Editing a nanobody against a structural protein

The target is a structural protein, or possibly one domain of it.

Target sequence: MAKRKLSSWCKAVRIEMIKRDWGVEELAHAVKMSREYTSSVINGRVYSAPAVKIISDTLNIEETANSLNVE

Starting nanobody, numbered sequentially along the chain: QVQLQESGGGLVQPGGSLRLSCSASGSISNIISVGWYRQALGKQRELVANIYRSGYIYYIDSVKGRFTISRDNAKNMVYLQMNSLKPEDTAVYFCNALVIDRSRPGKLEDYWGQGTQVTVSS

Predicted structure:
Amino acid sequence: MAKRKLSSWCKAVRIEMIKRDWGVEELAHAVKMSREYTSSVINGRVYSAPAVKIISDTLNIEETANSLNVE
Amino acid sequence: QVQLQESGGGLVQPGGSLRLSCSASGSISNIISVGWYRQALGKQRELVANIYRSGYIYYIDSVKGRFTISRDNAKNMVYLQMNSLKPEDTAVYFCNALVIDRSRPGKLEDYWGQGTQVTVSS
Repeated sequence: MAKRKLSSWCKAVRIEMIKRDWGVEELAHAVKMSREYTSSVINGRVYSAPAVKIISDTLNIEETANSLNVE
Repeated sequence: QVQLQESGGGLVQPGGSLRLSCSASGSISNIISVGWYRQALGKQRELVANIYRSGYIYYIDSVKGRFTISRDNAKNMVYLQMNSLKPEDTAVYFCNALVIDRSRPGKLEDYWGQGTQVTVSS
């Protein structure tokens, strides 16, 4: 199976996490979601408009779809 | 350092209302969210409602439509208006502030108030 293509939003999340020296644990703590769910959203495995909104606000980035599907 | 002080808990009958208040003081410019957790006897502390620095608000499903979180930035206060209270809402309610730790760049710290008891009983 080919590697999953990440949306520009997921890439922006990764960039902000690198800037802050955050792993998934730190992001999950900041957004008050489980580590597993947070990982799924930021890697595009789960689409969740509410989670995208919360993560985008926390990292101060523009929200877009976290997958190749509708926002 | 952030200091949090809750108030407004008490005993109320089912269907009643209470308004919880959380006063924040100290190094409050670094707070990224303020919220309310609750812990019922014998259970783990659970998130109830949260307000992020941007103003976005989250509620758990069991309180949607009944609880309202709000913020007064001029007074450094966060409120939880609890309406249509049920016995299941009985718990100690804690105010939480999530803060970026300036002494450890990129590190997050939780600050907690002492808790305020809410009891819903006939």

Every complex described here is a computed model, and every binding outcome is a prediction from those models rather than a measurement.

1. The first round makes two edits to the binder, S33D in CDR1 and Y56N in CDR2. Ser33 only grazes target Lys32, while Tyr56 rests against target Lys53 and Ile54. The calculation disfavors the pair, so the starting design remains the incumbent, the best design so far. The variant has no reliable pose. Losing the aromatic ring may cost useful packing, but that effect cannot be separated from the new charge at position 33.

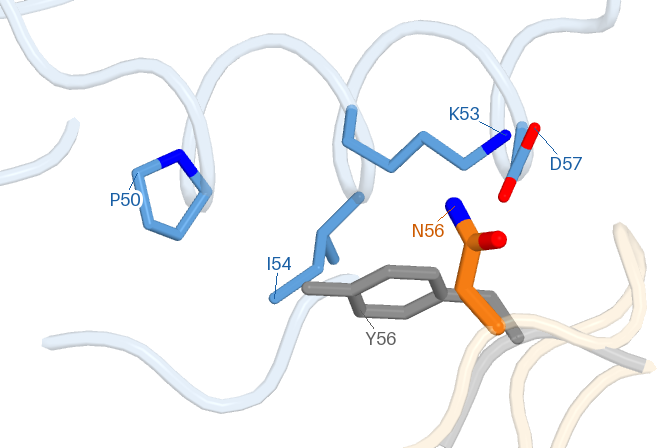
Y56N overlaid on the earlier pose near target Pro50, Lys53, Ile54 and Asp57, with the old side chain gray, the new one orange and target residues blue. These views use one predicted model apiece and draw its polar contacts as dashes; the text counts only contacts that most of the models share.

2. N96T and L108F both alter CDR3. Asn96 hydrogen-bonds to target Lys32, and Leu108 lies against target Trp22 and Ala30. This variant comes out behind in the prediction and is dropped. The model cannot place it with confidence, so a lost hydrogen bond, an ill-fitting ring or both could be responsible.

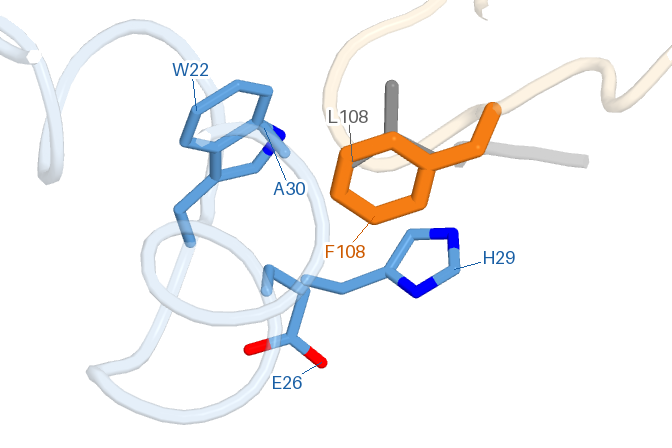
L108F beside target Trp22, Glu26, His29 and Ala30.

3. K107R exchanges one positive side chain for another in CDR3, where Lys107 has no lasting contact with the target. The prediction is essentially unchanged, and the incumbent keeps its lysine. Arg107 makes no steady contact either. Elsewhere, binder Arg53 gains a salt bridge and a hydrogen bond with target Asp57, and the backbone of binder Ser54 bonds to the same residue, yet these additions bring no evident advantage.

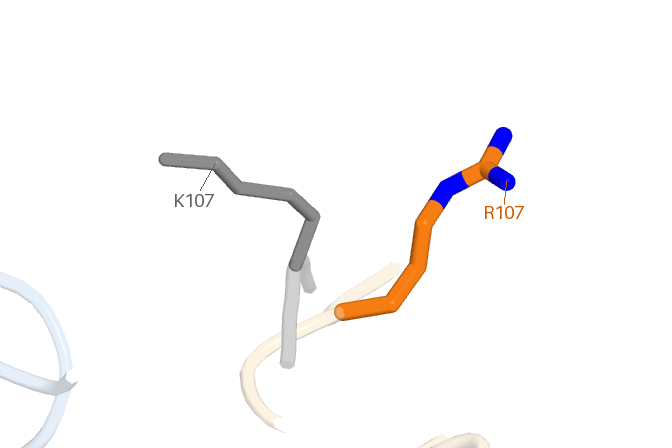
K107R, with no target residue near enough to draw.

4. Y52R, Y56K and L98K introduce three positive charges. Tyr52 hydrogen-bonds to the backbone of target Val31 and packs against target Val31 and Ile54. Tyr56 covers target Lys53 and Ile54, and Leu98 meets target His29 and Ala30. The set is disfavored by the calculation and discarded. No dependable pose emerges, but flexible, charged side chains are plausibly poor substitutes for this packing, especially near the target's own lysines.

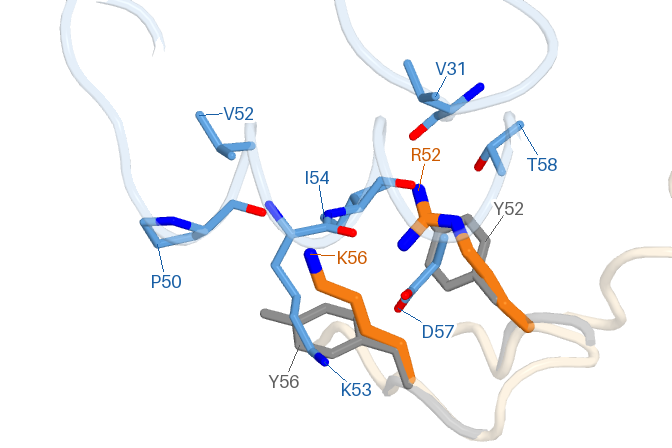
Y52R and Y56K overlaid on the earlier pose, with target residues including Val31, Lys53, Ile54 and Asp57.

5. N50D changes a CDR2 asparagine that both touches and hydrogen-bonds to target Lys32. The prediction puts the edit behind, and Asn50 stays. An aspartate might be expected to pair well with lysine, but the variant yields no trustworthy pose. One possibility is that this site suits a neutral amide, which can donate as well as accept hydrogen bonds and is less costly to remove from water.

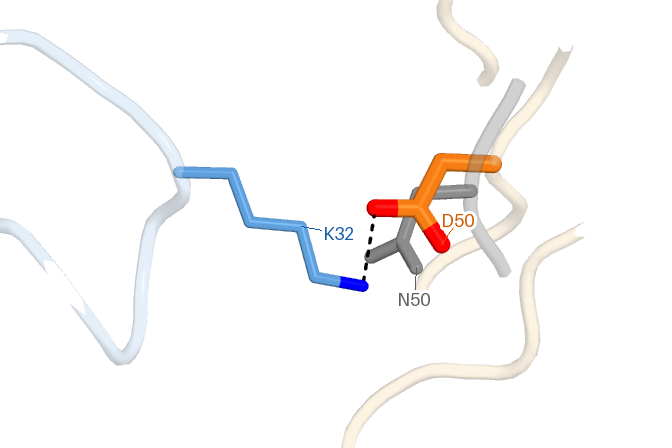
N50D next to target Lys32.

6. I57T puts a smaller, polar residue in CDR2, at a position with no steady target contact. The calculation favors it, and the Thr57 design becomes the incumbent. Threonine does not engage the target either, so the contacts do not explain the gain. An indirect effect on the neighboring CDR2 residues is possible.

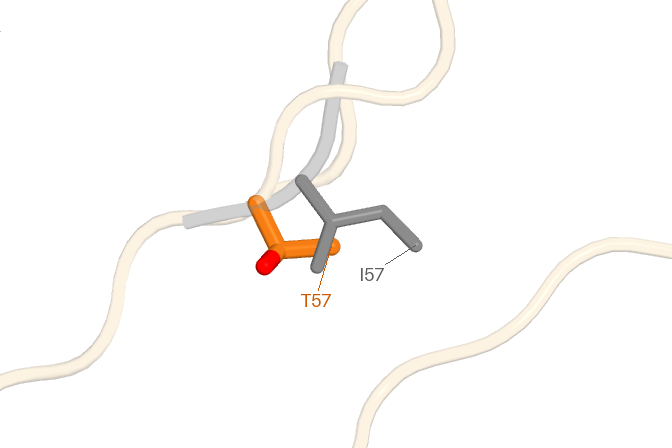
I57T, with no target residue within drawing range.

7. I32F and G106A enlarge one residue in CDR1 and one in CDR3. Ile32 brushes target Ala30 and Thr58, while the backbone of Gly106 hydrogen-bonds to target Trp22. Together they come out behind in the prediction, and neither is kept. With the pose uncertain, it is unclear whether the added ring or the added methyl group is the cause.

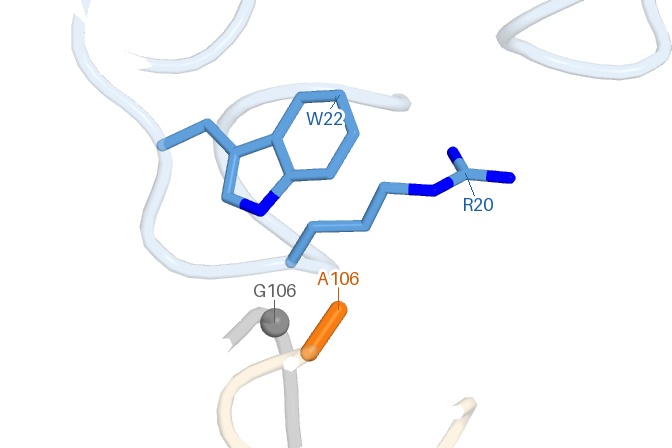
G106A near target Arg20 and Trp22.

8. I32L and G106Y change the same two residues, the isoleucine that skims target Ala30 and Thr58 and the glycine bonded to target Trp22. This pair comes out ahead in the prediction, and both edits join the incumbent. Tyr106 retains the backbone hydrogen bond and adds packing against target Arg20 and Trp22, whereas Leu32 has no steady contact. A tyrosine ring suits the flat surfaces of arginine and tryptophan, which offers a likely explanation, although neither edit is tested alone.

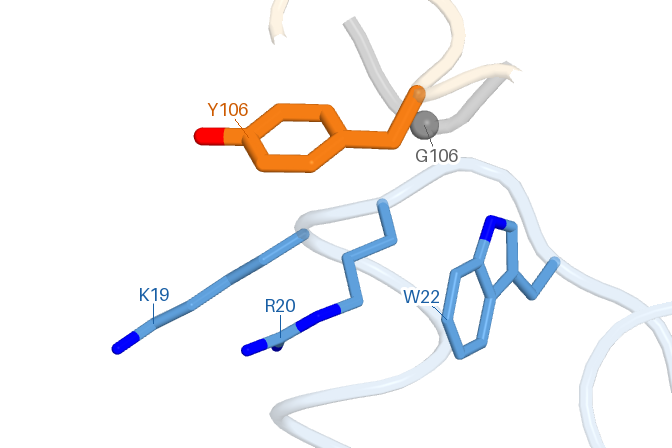
G106Y with target Lys19, Arg20 and Trp22.

9. N96P replaces the CDR3 asparagine that hydrogen-bonds to target Lys32. The calculation strongly disfavors the edit, and the incumbent stands. No convincing complex is modeled. Proline lacks the side-chain amide that makes the bond, and it also restricts the backbone, so it may both remove a contact and distort the base of the loop.

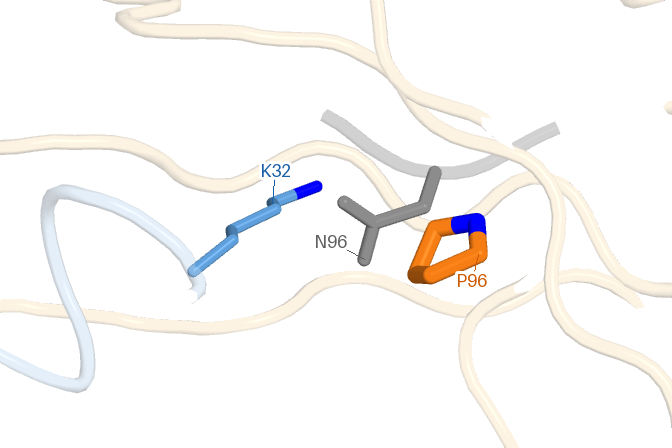
N96P beside target Lys32.

10. This round combines Y52D, L108F and D110I. Tyr52 bonds to the backbone of target Val31 and lies against target Val31 and Ile54. In the incumbent, Leu108 contacts target Trp22, Glu26, His29 and Ala30, and Asp110 hydrogen-bonds to target His29. The variant falls far behind in the prediction and is set aside. Its pose is unresolved, but replacing two hydrogen-bonding residues while altering the packing probably disturbs too much of the interface at once.

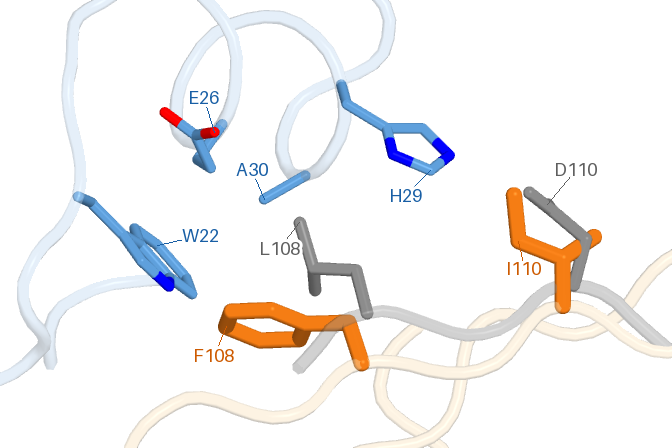
L108F and D110I overlaid on the earlier pose, near target Trp22, Glu26, His29 and Ala30.

11. L108F is now made alone, at the leucine lying among target Trp22, Glu26, His29 and Ala30. It is disfavored by the calculation, so Leu108 remains. Phenylalanine touches the same four residues and gains no new partner for its extra bulk. The contacts alone do not explain the loss, though branched leucine may fit this surface better than a rigid, flat ring.

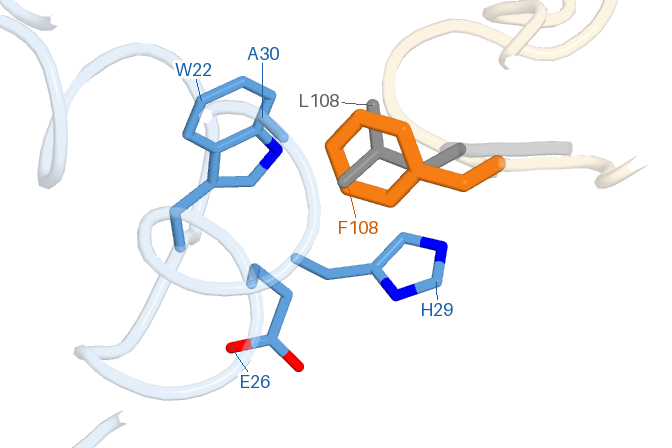
L108F among target Trp22, Glu26, His29 and Ala30.

12. N96H, R104Q and D110Q all fall in CDR3. Asn96 and Asp110 hydrogen-bond to target Lys32 and His29, respectively, while Arg104 has no regular partner on the target. The prediction places this variant far behind, and it is dropped. It cannot be positioned reliably. The replacements are all polar, which suggests that polarity is not enough if side-chain length, shape or charge changes.

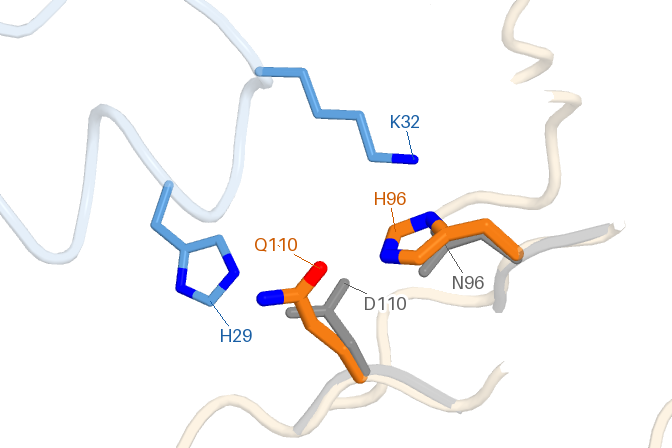
N96H and D110Q overlaid on the earlier pose, with target His29 and Lys32.

13. N50T, N96S and L108M come next. Both asparagines hydrogen-bond to target Lys32, and Leu108 sits against target Trp22, Glu26, His29 and Ala30. The calculation disfavors the combination, leaving the incumbent unchanged. Met108 keeps the leucine's partners, but Thr50 and Ser96 lose steady contact, probably because they are too short to reach the lysine. Binder Tyr37, in the framework, gains a hydrogen bond to target Lys32, which apparently does not compensate.

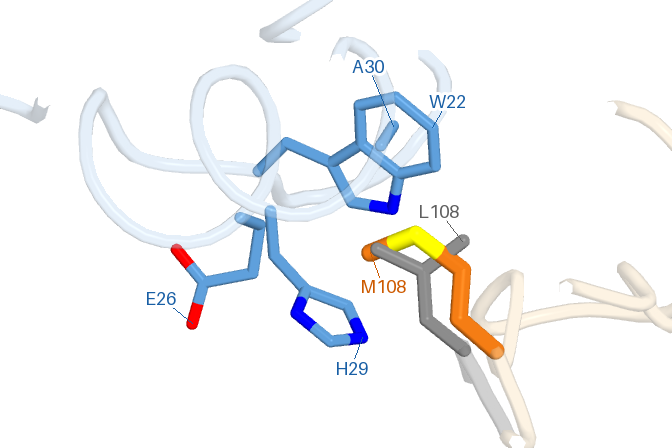
L108M against target Trp22, Glu26, His29 and Ala30.

14. N50R places arginine where Asn50 touches and bonds to target Lys32. The edit comes out behind in the prediction and is not retained. Arg50 still touches the lysine but brings a like charge close to it, and binder Asn96 loses its hydrogen bond there. Binder Arg102 also approaches target Arg20. Repulsion and the lost bond probably outweigh a new salt bridge between binder Asp110 and target Lys32.

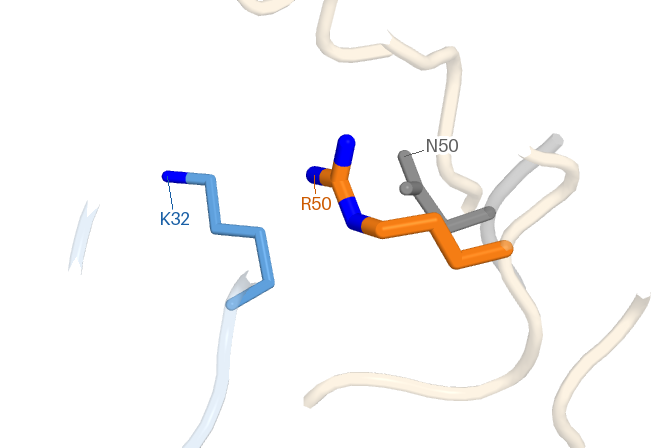
N50R alongside target Lys32.

15. Y52F, P105M and D110T are made together. Tyr52 packs against target Val31 and Ile54 and bonds to the Val31 backbone, Pro105 touches target Asp21, and Asp110 bonds to target His29. The calculation disfavors the set by a wide margin, and none is kept. There is no secure pose to inspect. Phenylalanine lacks the tyrosine's hydroxyl and threonine lacks the aspartate's carboxylate, so lost hydrogen bonds are plausible, though no single edit can be blamed.

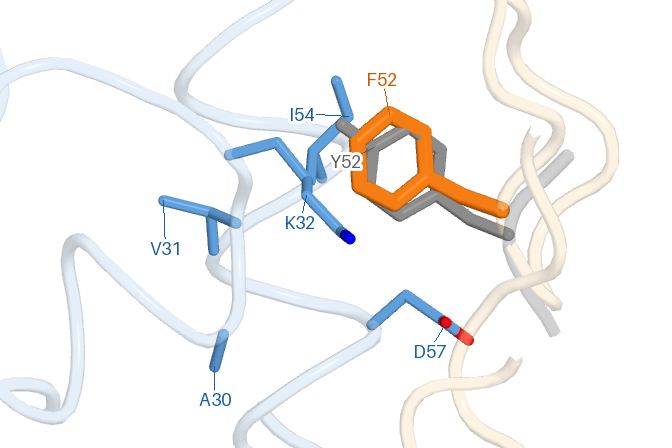
Y52F near target Ala30, Val31, Lys32, Ile54 and Asp57.

16. S54I swaps a small polar CDR2 residue, which rests against target Asp57, for a larger hydrophobic one. The edit is favored by the calculation and enters the incumbent. The new isoleucine reaches target Lys53 and Ile54 as well as Asp57. Binder Arg53 gains packing and a salt bridge with target Asp57, and binder Leu32 now meets target Thr58. The added nonpolar surface probably seats CDR2 more snugly against this target helix.

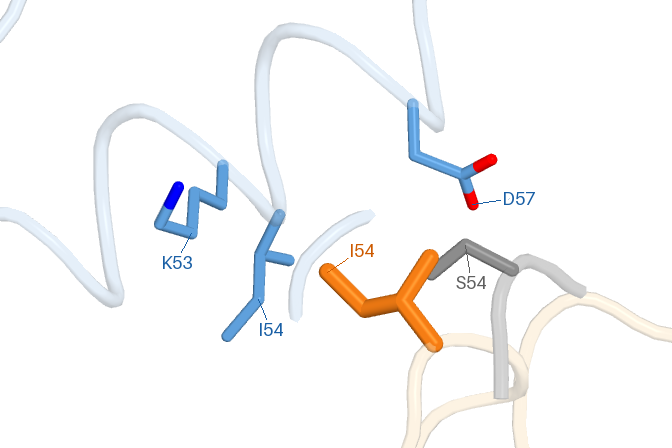
S54I with target Lys53, Ile54 and Asp57.

17. V34I in CDR1 accompanies S103A and P105G in CDR3. Val34 makes only glancing contact with target Lys32, and in the current incumbent neither Ser103 nor Pro105 touches the target consistently. The variant comes out ahead in the prediction, and all three edits are kept. Ile34 and Ala103 have no steady contacts, and Gly105 just brushes target Arg20. These contacts do not account for the gain, which may reflect internal packing or loop flexibility.

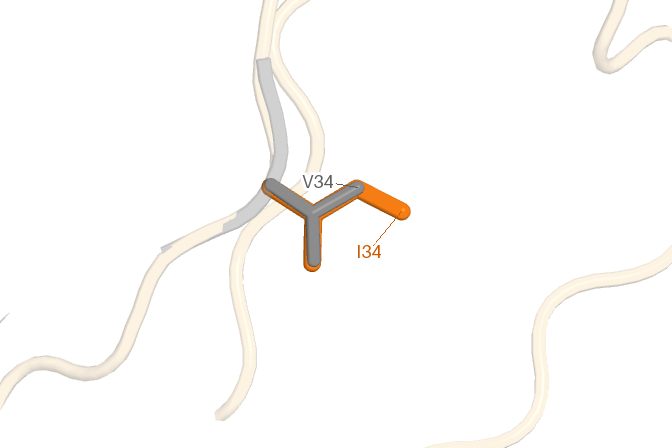
V34I, with no target residue close enough to show.

The best design overall carries I32L, V34I, S54I, I57T, S103A, P105G and G106Y. It comes out far ahead of the starting nanobody in the prediction, and its interface is modeled with confidence.

Final sequence: QVQLQESGGGLVQPGGSLRLSCSASGSISNILSIGWYRQALGKQRELVANIYRIGYTYYIDSVKGRFTISRDNAKNMVYLQMNSLKPEDTAVYFCNALVIDRARGYKLEDYWGQGTQVTVSS

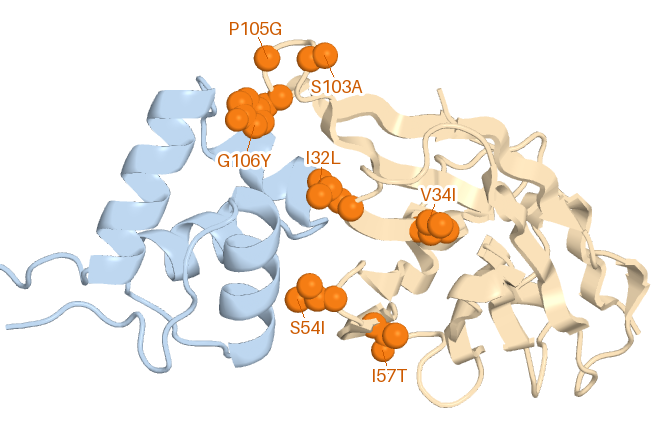
The final complex, with the target pale blue, the binder pale orange and side chains that differ from the start shown as orange spheres.

The predictions favor a binder that surrounds target Lys32 with neutral hydrogen-bonding groups, here Ser33, Asn50 and Asn96. Every variant that replaces either asparagine falls behind. Binder Tyr52 bonds to the backbone of target Val31 and binder Asp110 to target His29. Both appear worth preserving, although they are changed only alongside other edits.

Around these polar contacts, the predictions favor well-fitted hydrophobic and aromatic side chains. Binder Ile54 and Tyr56 cover the target helix at Lys53 and Ile54, while binder Arg53 pairs with target Asp57. In CDR3, Leu98 and Leu108 lie against target His29 and Ala30, and Ile100, Tyr106 and Leu108 gather around target Trp22, with the tyrosine also reaching target Arg20.

The calculation disfavors either charge at binder position 50, proline at 96, phenylalanine at 108, and the joint replacement of the packing residues at 52, 56 and 98 with positive ones. The favored designs keep the hydrogen bonds to target His29, Val31 and Lys32, add packing where small residues border the target, and include changes outside the direct contacts whose contribution remains unexplained.